Student: The target is protein translation factor SUI1 homolog: MDLQDQLKNLFPDHEPETPEPTAAEKSDIWLQDDPIICKYEKRKGKPITILEGYNGAESDFKKLAKELKTKLSVGGSFKNGQIIIQGDYRDRIMTLLKEKGFSVKRVGG

The starting antibody Fv, numbered sequentially along each chain, is: VH: EVQLVESGGGLIQPGGSLRLSCAASGFDISDYDMSWVRQAPGKGLEWVSVIDTEGDTYYADSVKGRFTISRDNSKNTLYLQMSSLRAEDTAVYYCARGDFRDLEYWGQGTMVTVSS VL: DIQMTQSPFTLSASVGDRVTITCRASQSIMGSLNWYQQKPGKAPKLLIYAATNLQSGVPSRFSGSESGTDFTLTISSLQPEDFATYYCQQGLMFPGTFGQGTKVEIK

Backbone model:
């Protein structure tokens, strides 16, 4: 089982009783059309994952940061419109964001 | 010039409460993750709690529900509120600062003794 | 929680000896391994961060290495001031767990 399969197992889909034809799933965060940028850096020799490019409410992106830190059990911060996650978690995070309905773009580093 | 100075330790009976303080200078406490690490006499280091730059808090299982980490940015001071103290909480308590939890700067520690 | 297993718990060595201390993580920590030195009655001091990087002011006789989940602290030529206890710590995941410590005794 690879990392991406593990992330899917951590966020199981609910089985709705009878799905109504609706325009969108309920979401805690506004789903923009433009991709969330997911990039990698090393700082002081340590890998980090950076998320940026969210154009919705800053408070919603901060909530996403907290969710990611909690689900991955890692450290991180929110600065200058960016979510910073300790570790190279690009694949796991991109899977989660796509499951939430975001477009995502991987930027190598 | 970075300094961390703990205070508030002492002798307390089991079940008691105590608040530790860590006065920071040379940096703004709100810009860094801040941790409490303890060391029982003759024993190793144990990470107790952290407050991150967003104000989110995390605790070792051994202290969850009994200890509360907090900070007062206007006083540049980190706190550890300890309640329901037990003998196994007896330790030197250090506050520490580190980028992404590499604990680069440490205070001198303050001794907490929990004994009848 | 990630377990950090240090070995040995104690060692005795002579000045000038090459000393090796190992630390094993119970799972991948992506190189987020710190080494600390602690002398009696003092706070710990960061020696090495991110497995291999020497903290400013730390003598070059100290070095760190990594292979998978195995990490090593090496003192190439032990000095009298290196008498201390050494701890590894993983800094990736909460809680940031420490190894049990290795006491280095100078003969």
């Amino acid at each position: 089982m690879d990392l991406q399969d593990q992330l899917k197992n951590l966020f199981p889909d609910h089985e709705p009783e009878t799905p109504e034809p609706t325009a969108a799933e309920k979401s805690d965060i506004w789903l923009q059309d433009d991709p969330i940028i997911c990039k990698y850096e090393k700082r002081k020799g340590k890998p980090i994952t950076i998320l940026e490019g969210y154009n919705g409410a800053e408070s919603d992106f901060k909530k996403l940061a907290k969710e990611l830190k909690t689900k991955l059990s890692v450290g991180g911060s929110f600065k200058n419109g960016q979510i910073i996650i300790q570790g190279d978690y690009r694949d796991r995070i991109m899977t989660l964001l796509k499951e939430k309905g975001f477009s995502v773009k991987r930027v190598g580093g | 010039e970075v300094q961390l100075v703990e205070s508030g330790g002492g002798l307390i009976q089991p079940g008691g409460s105590l608040r530790l303080s860590c006065a920071a200078s040379g940096f703004d406490i709100s810009d860094y993750d801040m941790s409490w690490v303890r060391q029982a006499p003759g024993k190793g280091l144990e990470w107790v709690s952290v407050i991150d730059t967003e104000g989110d808090t995390y605790y070792a299982d051994s202290v969850k529900g009994r200890f509360t980490i907090s900070r007062d940015n206007s006083k540049n001071t980190l706190y550890l509120q300890m309640s329901s103290l037990r003998a196994e909480d007896t330790a030197v308590y250090y506050c520490a600062r580190g980028d992404f939890r590499d604990l680069e700067y440490w205070g001198q520690g303050t001794m907490v003794t929990v004994s009848s | 929680d990630i377990q950090m297993t240090q070995s040995p718990f104690t060692l005795s060595a002579s000045v000038g000896d090459r000393v090796t201390i190992t630390c094993r993580a119970s799972q991948s920590i992506m190189g987020s391994l710190n080494w600390y030195q602690q002398k009696p009655g003092k706070a710990p001091k960061l020696l090495i961060y991110a497995a291999t990087n020497l903290q400013s002011g730390v003598p070059s006789r100290f070095s760190g290495s990594e292979s998978g989940t195995d990490f090593t602290l090496t003192i190439s030529s032990l000095q009298p001031e290196d008498f201390a206890t050494y701890y590894c710590q993983q800094g990736l995941m909460f809680p940031g767990t420490f190894g049990q410590g290795t006491k280095v005794e100078i003969k």

All structures and binding effects here are model predictions, and experiments might show something different.

Is VH F100L + VL G91R predicted to improve on the starting design?

Tutor: No, it is a large predicted step backward. Beforehand, VH F100 has no steady target contact and VL G91 only grazes target Q86. The mutant cannot be placed reliably, so its contacts are unknown. A long, charged arginine may not fit where glycine sat, but the two effects cannot be separated. Neither substitution is kept.

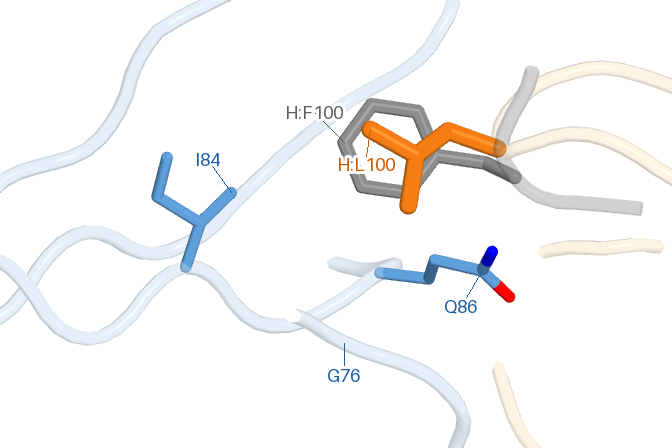
VH F100L near target G76, I84 and Q86, with the old side chain gray, the new one orange and target residues blue. Throughout, dashed lines are the polar contacts of just the one model drawn; the discussion ignores those that don't recur across predictions.

Student: In what direction, if any, would VL M30Q move binding?

Tutor: Upward, by prediction, making this the best design so far. In CDR-L1, methionine rests against target loop residues G87, D88 and Y89. Glutamine stays against D88 and hydrogen bonds to its backbone. An exposed loop backbone plausibly suits an amide better than a greasy side chain.

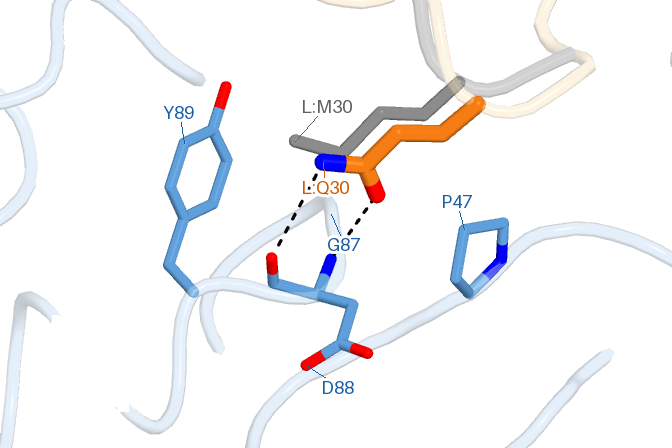
VL M30Q beside target P47, G87, D88 and Y89.

Student: Would VL F94H count as affinity-maturing?

Tutor: Yes, predicted affinity rises greatly, and it is kept. Both residues at this CDR-L3 position pack on target V74 and form a backbone-to-backbone hydrogen bond with target S73. Elsewhere, VH F100 now meets target G76. Such similar contacts do not explain so large a gain.

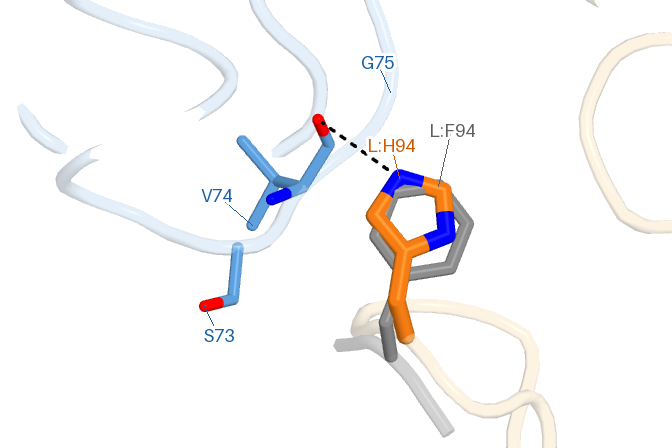
VL F94H with target S73, V74 and G75.

Student: Is VH D52N + VL L92Y expected to beat the best design so far?

Tutor: No, it is predicted to be much worse and is dropped. VH D52 in CDR-H2 forms a salt bridge with target K69, while VL L92 in CDR-L3 lies against target V74 and Q86. No dependable structure emerges for the mutant. Asparagine removes the charge and tyrosine adds bulk, and either could be responsible.

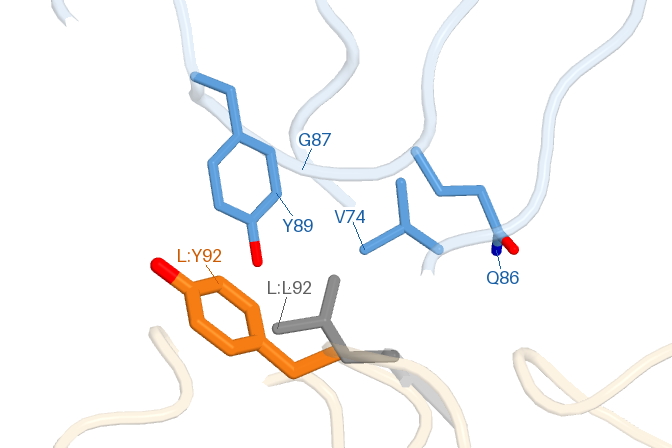
VL L92Y laid onto the earlier design's pose, with target V74, Q86, G87 and Y89.

Student: Which way would VH E54D + VH F100L move binding?

Tutor: Upward in the model, and both carry forward. In CDR-H2, VH E54 packs on target F78 and hydrogen bonds to its backbone. The shorter aspartate does the same, while adding contact with target S77 and a salt bridge to K69. In CDR-H3, VH F100 touches target G76 and Q86, whereas leucine touches R43, K44 and Q86 and makes a backbone hydrogen bond to K46. VH R101 also reaches target Q86, and VH D102 pairs with target K44. Both loops seem to engage the target's lysines better, so neither substitution gets sole credit.

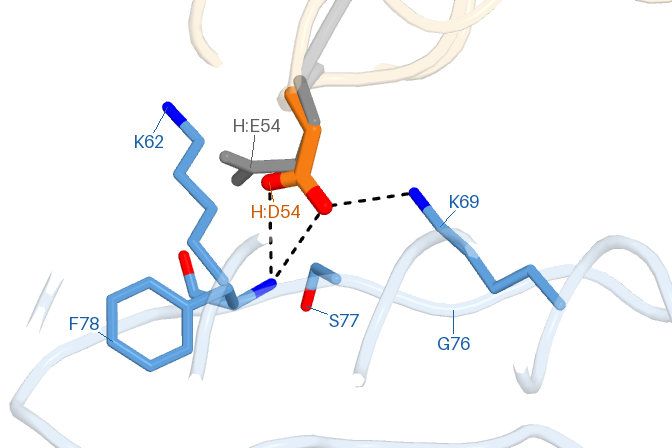
VH E54D with target K62, K69, S77 and F78.

Student: Would VL H94P mature affinity?

Tutor: No, it sharply erodes predicted affinity, so histidine stays. Proline keeps the packing on target V74 and adds G75, but the backbone hydrogen bond to S73 disappears. VL M93 also loses target S73, and VL Q30 stops packing on target D88. Proline has no backbone NH and restricts the loop's shape, which probably disrupts the pairing.

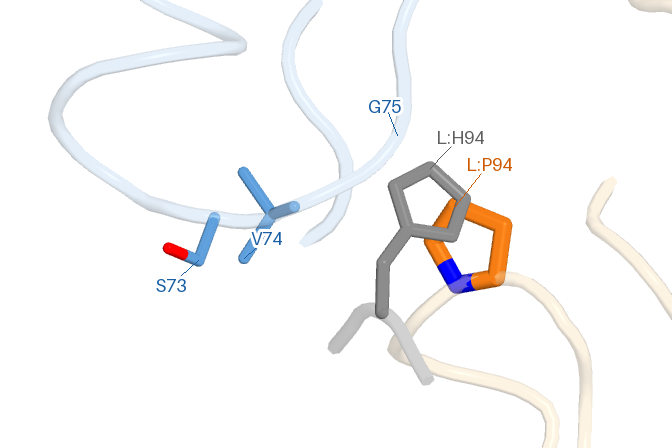
VL H94P beside target S73, V74 and G75.

Student: Is VH L100Q + VL Q30H a predicted improvement?

Tutor: No, it is a step backward in the model, and neither is retained. At VH 100, glutamine preserves the backbone bond to target K46 but gives up leucine's packing on R43, K44 and Q86. VL H30 preserves the bond to target D88 and adds contact with Y89. Elsewhere, VH R101 loses target Q86, while VH D99 and VL L92 gain packing. Losing leucine's contacts is a plausible cause, though it is not isolated.

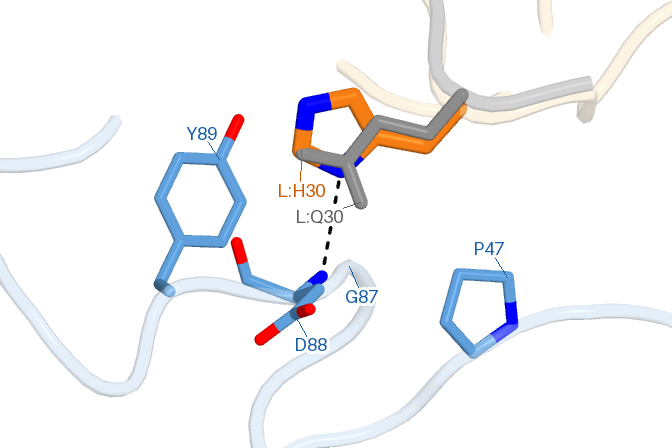
VL Q30H with target P47, G87, D88 and Y89.

Student: Where would VL S32Y + VL H94P take binding?

Tutor: Predicted binding stays about level, so the best design so far stands. VL P94 again lacks the bond to target S73. In CDR-L1, VL S32 hardly reaches target K46, but tyrosine packs against K46, P47 and Q86 and hydrogen bonds to the backbones of P47 and G87. Other contacts come and go around them. Since proline alone is very damaging in this same design, the tyrosine appears to compensate.

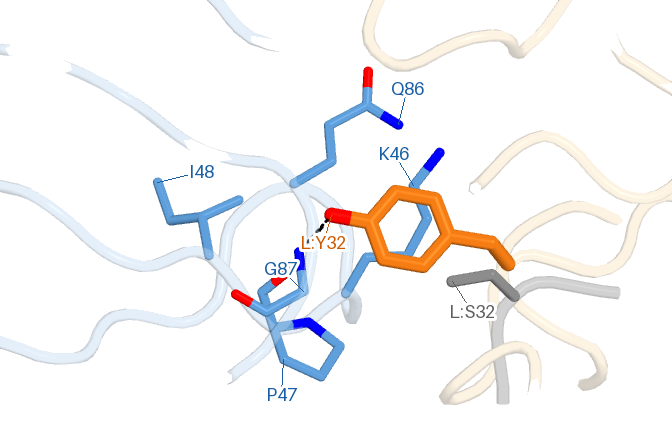
VL S32Y among target K46, P47, I48, Q86 and G87.

Student: Is VH D54V + VL A50W an affinity-maturing change?

Tutor: No, modelled affinity falls steeply, and the pair is discarded. The mutant has no trustworthy binding arrangement. Valine cannot reproduce the salt bridge from VH D54 to target K69. VL A50 in CDR-L2 sits against target G45 and K46, where tryptophan may be too large. Either or both could matter.

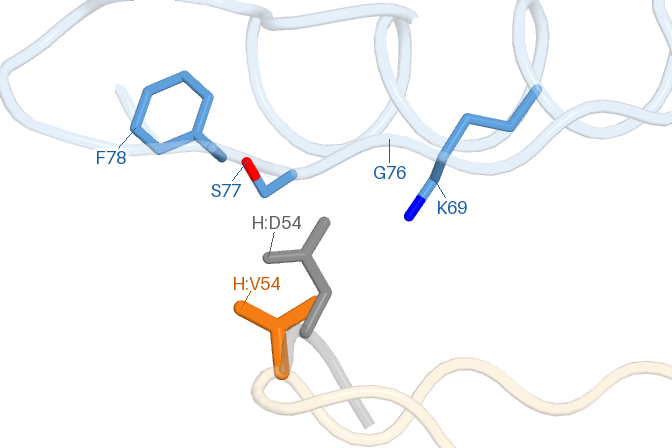
VH D54V with target K69, G76, S77 and F78.

Student: Does VL Q30N + VL Y49F improve on the best design so far?

Tutor: No, the prediction is far worse, and both are left behind. VL Q30 bonds to the backbone of target D88, and the framework residue VL Y49 leans on target K44. Asparagine shortens the reach, and phenylalanine removes a hydroxyl. With the mutant's placement uncertain, contacts cannot explain why such modest changes cost so much.

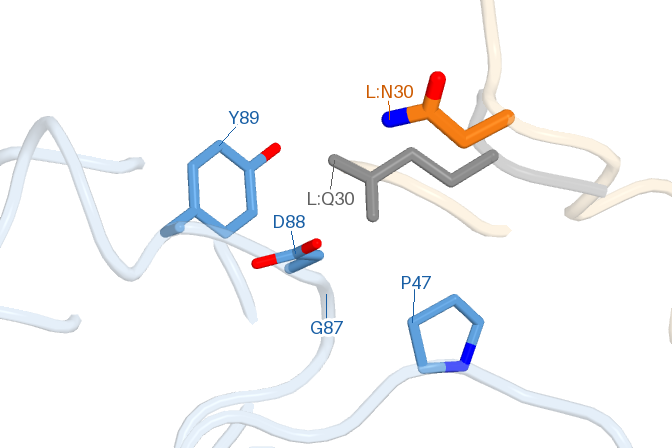
VL Q30N superimposed on the earlier design's pose, near target G87, D88 and Y89.

Student: In what direction would VH D54E + VL A50R shift binding?

Tutor: Far downward, by prediction, so neither stays. Again the model settles on no clear complex. Glutamate could forfeit the bridge from VH D54 to target K69, although earlier designs accommodate it. Arginine puts bulk and positive charge where VL A50 meets target G45 and K46, making it the likelier suspect.

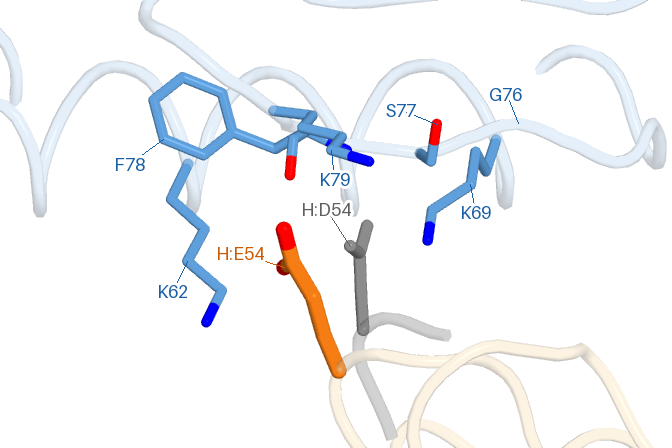
VH D54E laid onto the earlier design's pose, with target K69, S77 and F78.

Student: Would VH D99E + VH R101G be considered affinity-maturing?

Tutor: Yes, predicted affinity improves, and this becomes the best design so far. In CDR-H3, VH E99 keeps aspartate's salt bridge with target K44 and adds a backbone hydrogen bond to K46. VH R101 packs on target Q86, which glycine only brushes. VH L100 shifts its packing from target Q86 to K46, and both it and VL G91 gain backbone bonds to Q86, although VH E104 loses its bridge to target K44. Removing a bulky positive residue near these lysines may help the loop settle, but this pair alone cannot show that.

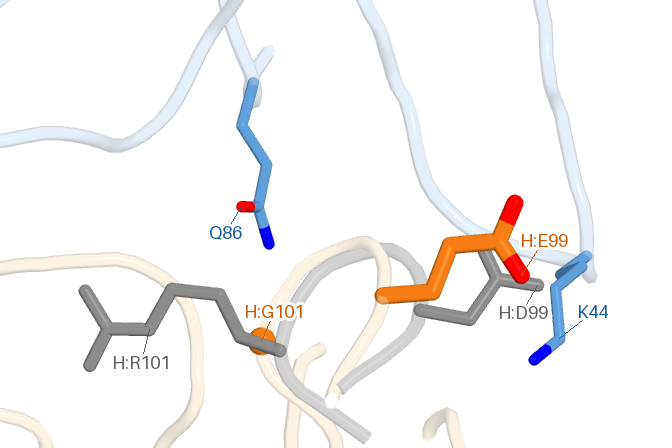
VH D99E + VH R101G with target K44 and Q86.

Student: Is VH Y58R predicted to be an improvement?

Tutor: No, it comes out roughly equal in the model and is not adopted. This CDR-H2 tyrosine only skims target K69 and T70. Arginine skims those plus S73 and V74. Neither makes a firm contact, which probably explains the indifference.

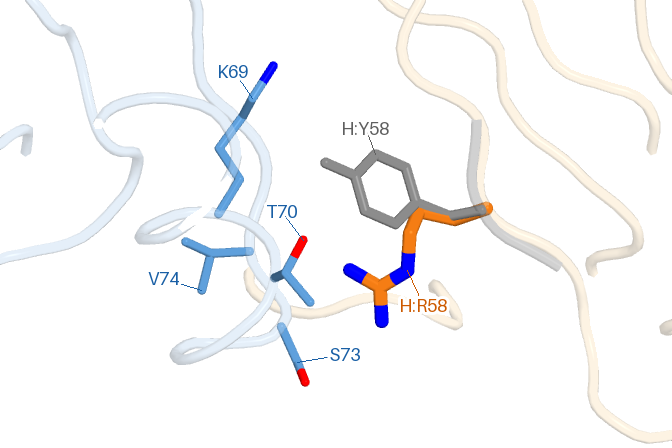
VH Y58R near target K69, T70, S73 and V74.

Student: Which way, if any, would VH E99D move binding?

Tutor: Computed binding stays put, and glutamate remains. Aspartate holds the salt bridge with target K44 but loses the backbone bond to K46, while VH L100 picks up target I48. Either acid seems to serve, which suggests that VH R101G supplies most of the earlier pair's gain.

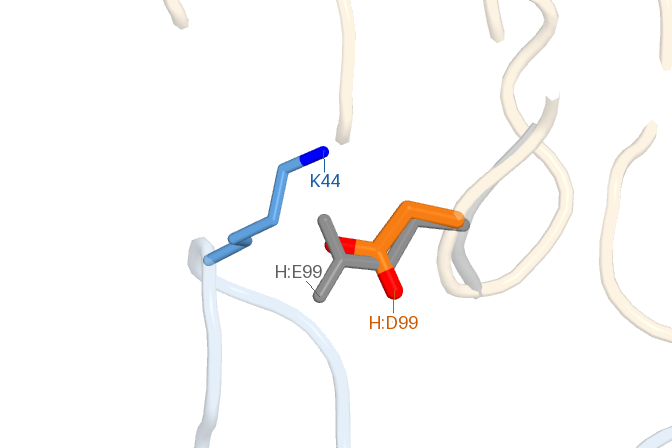
VH E99D beside target K44.

Student: Would VH E99W + VL Q30N mature affinity?

Tutor: No, expected affinity erodes badly, and the mutant is set aside. Tryptophan lies against target K44 but has neither glutamate's salt bridge nor its backbone bond to K46. VL N30 still bonds to the backbone of target D88, yet loses glutamine's packing on G87 and D88. VH L100 gains contact with target I48. The lost charge and the shorter amide may both contribute.

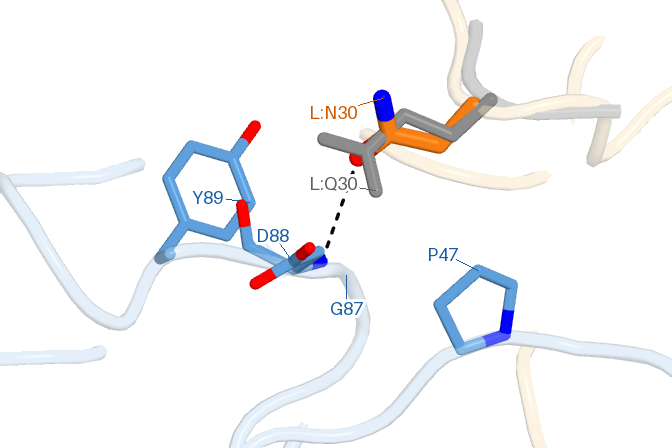
VL Q30N with target P47, G87, D88 and Y89.

Student: Is VH D54I + VL Y49R expected to surpass the best design so far?

Tutor: No, it is a large predicted step backward and is not kept. Isoleucine still packs on target S77 and F78, but loses aspartate's bridge to K69 and its bond to the F78 backbone. VL R49 touches target K44 as tyrosine does, now bringing like charges together. Despite a few new contacts elsewhere, VH D102 loses its bridge to target K44, and VH L100 loses its packing on target K46 and bond to Q86. Both substitutions plausibly spoil the charge match.

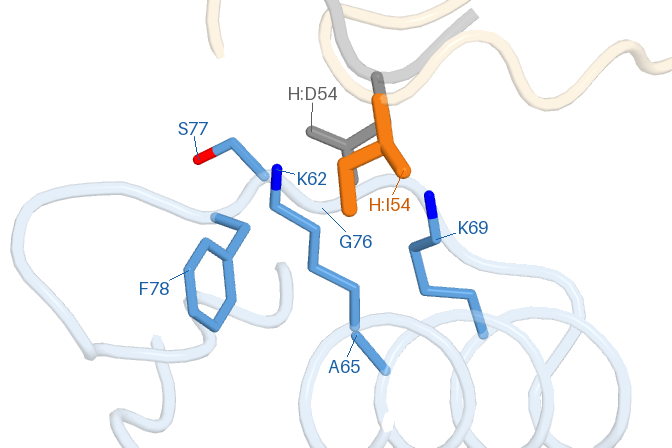
VH D54I with target K69, G76, S77 and F78.

Student: Which design comes out best overall?

Tutor: The one carrying VH E54D + VH D99E + VH F100L + VH R101G + VL M30Q + VL F94H. It is predicted to bind far better than the start, and its interface is modelled with confidence.

Its sequence is: VH: EVQLVESGGGLIQPGGSLRLSCAASGFDISDYDMSWVRQAPGKGLEWVSVIDTDGDTYYADSVKGRFTISRDNSKNTLYLQMSSLRAEDTAVYYCARGELGDLEYWGQGTMVTVSS VL: DIQMTQSPFTLSASVGDRVTITCRASQSIQGSLNWYQQKPGKAPKLLIYAATNLQSGVPSRFSGSESGTDFTLTISSLQPEDFATYYCQQGLMHPGTFGQGTKVEIK

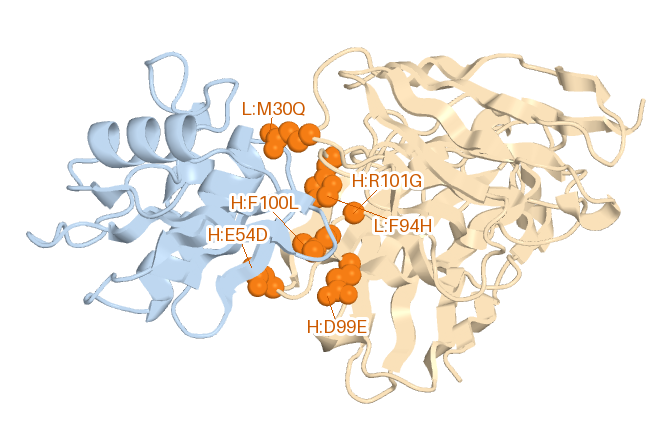
The whole final complex, with the target pale blue, the binder pale orange and side chains that differ from the start as orange spheres.

Student: What does this target want from a binder?

Tutor: The predictions favor acids facing two groups of lysines. VH D52, D54 and D56 gather around target K69, with VH D56 also reaching target K66. Either acid at VH 99 pairs with target K44, and VH D102 bridges target K44 and K46. Between those two acids, the favored residues are leucine at VH 100, packing along target R43 and K46, and glycine at VH 101.

Hydrogen bonds to the target's backbone also recur in the favored design: VH D54 to target F78, VL Q30 to target D88, and VL H94 to target S73. VL Y49, A50, L92 and M93 supply the surrounding packing. Tyrosine at VL 32 looks promising, though it is never seen alone, and VH 58 tolerates tyrosine or arginine.

The clearest thing to avoid is proline at VL 94 by itself. Less certainly, because the evidence comes from paired substitutions, the predictions disfavor removing the VH acids, shortening VL Q30, adding bulk at VL 50, 91 or 92, and placing arginine against the target's K44 to K46 stretch.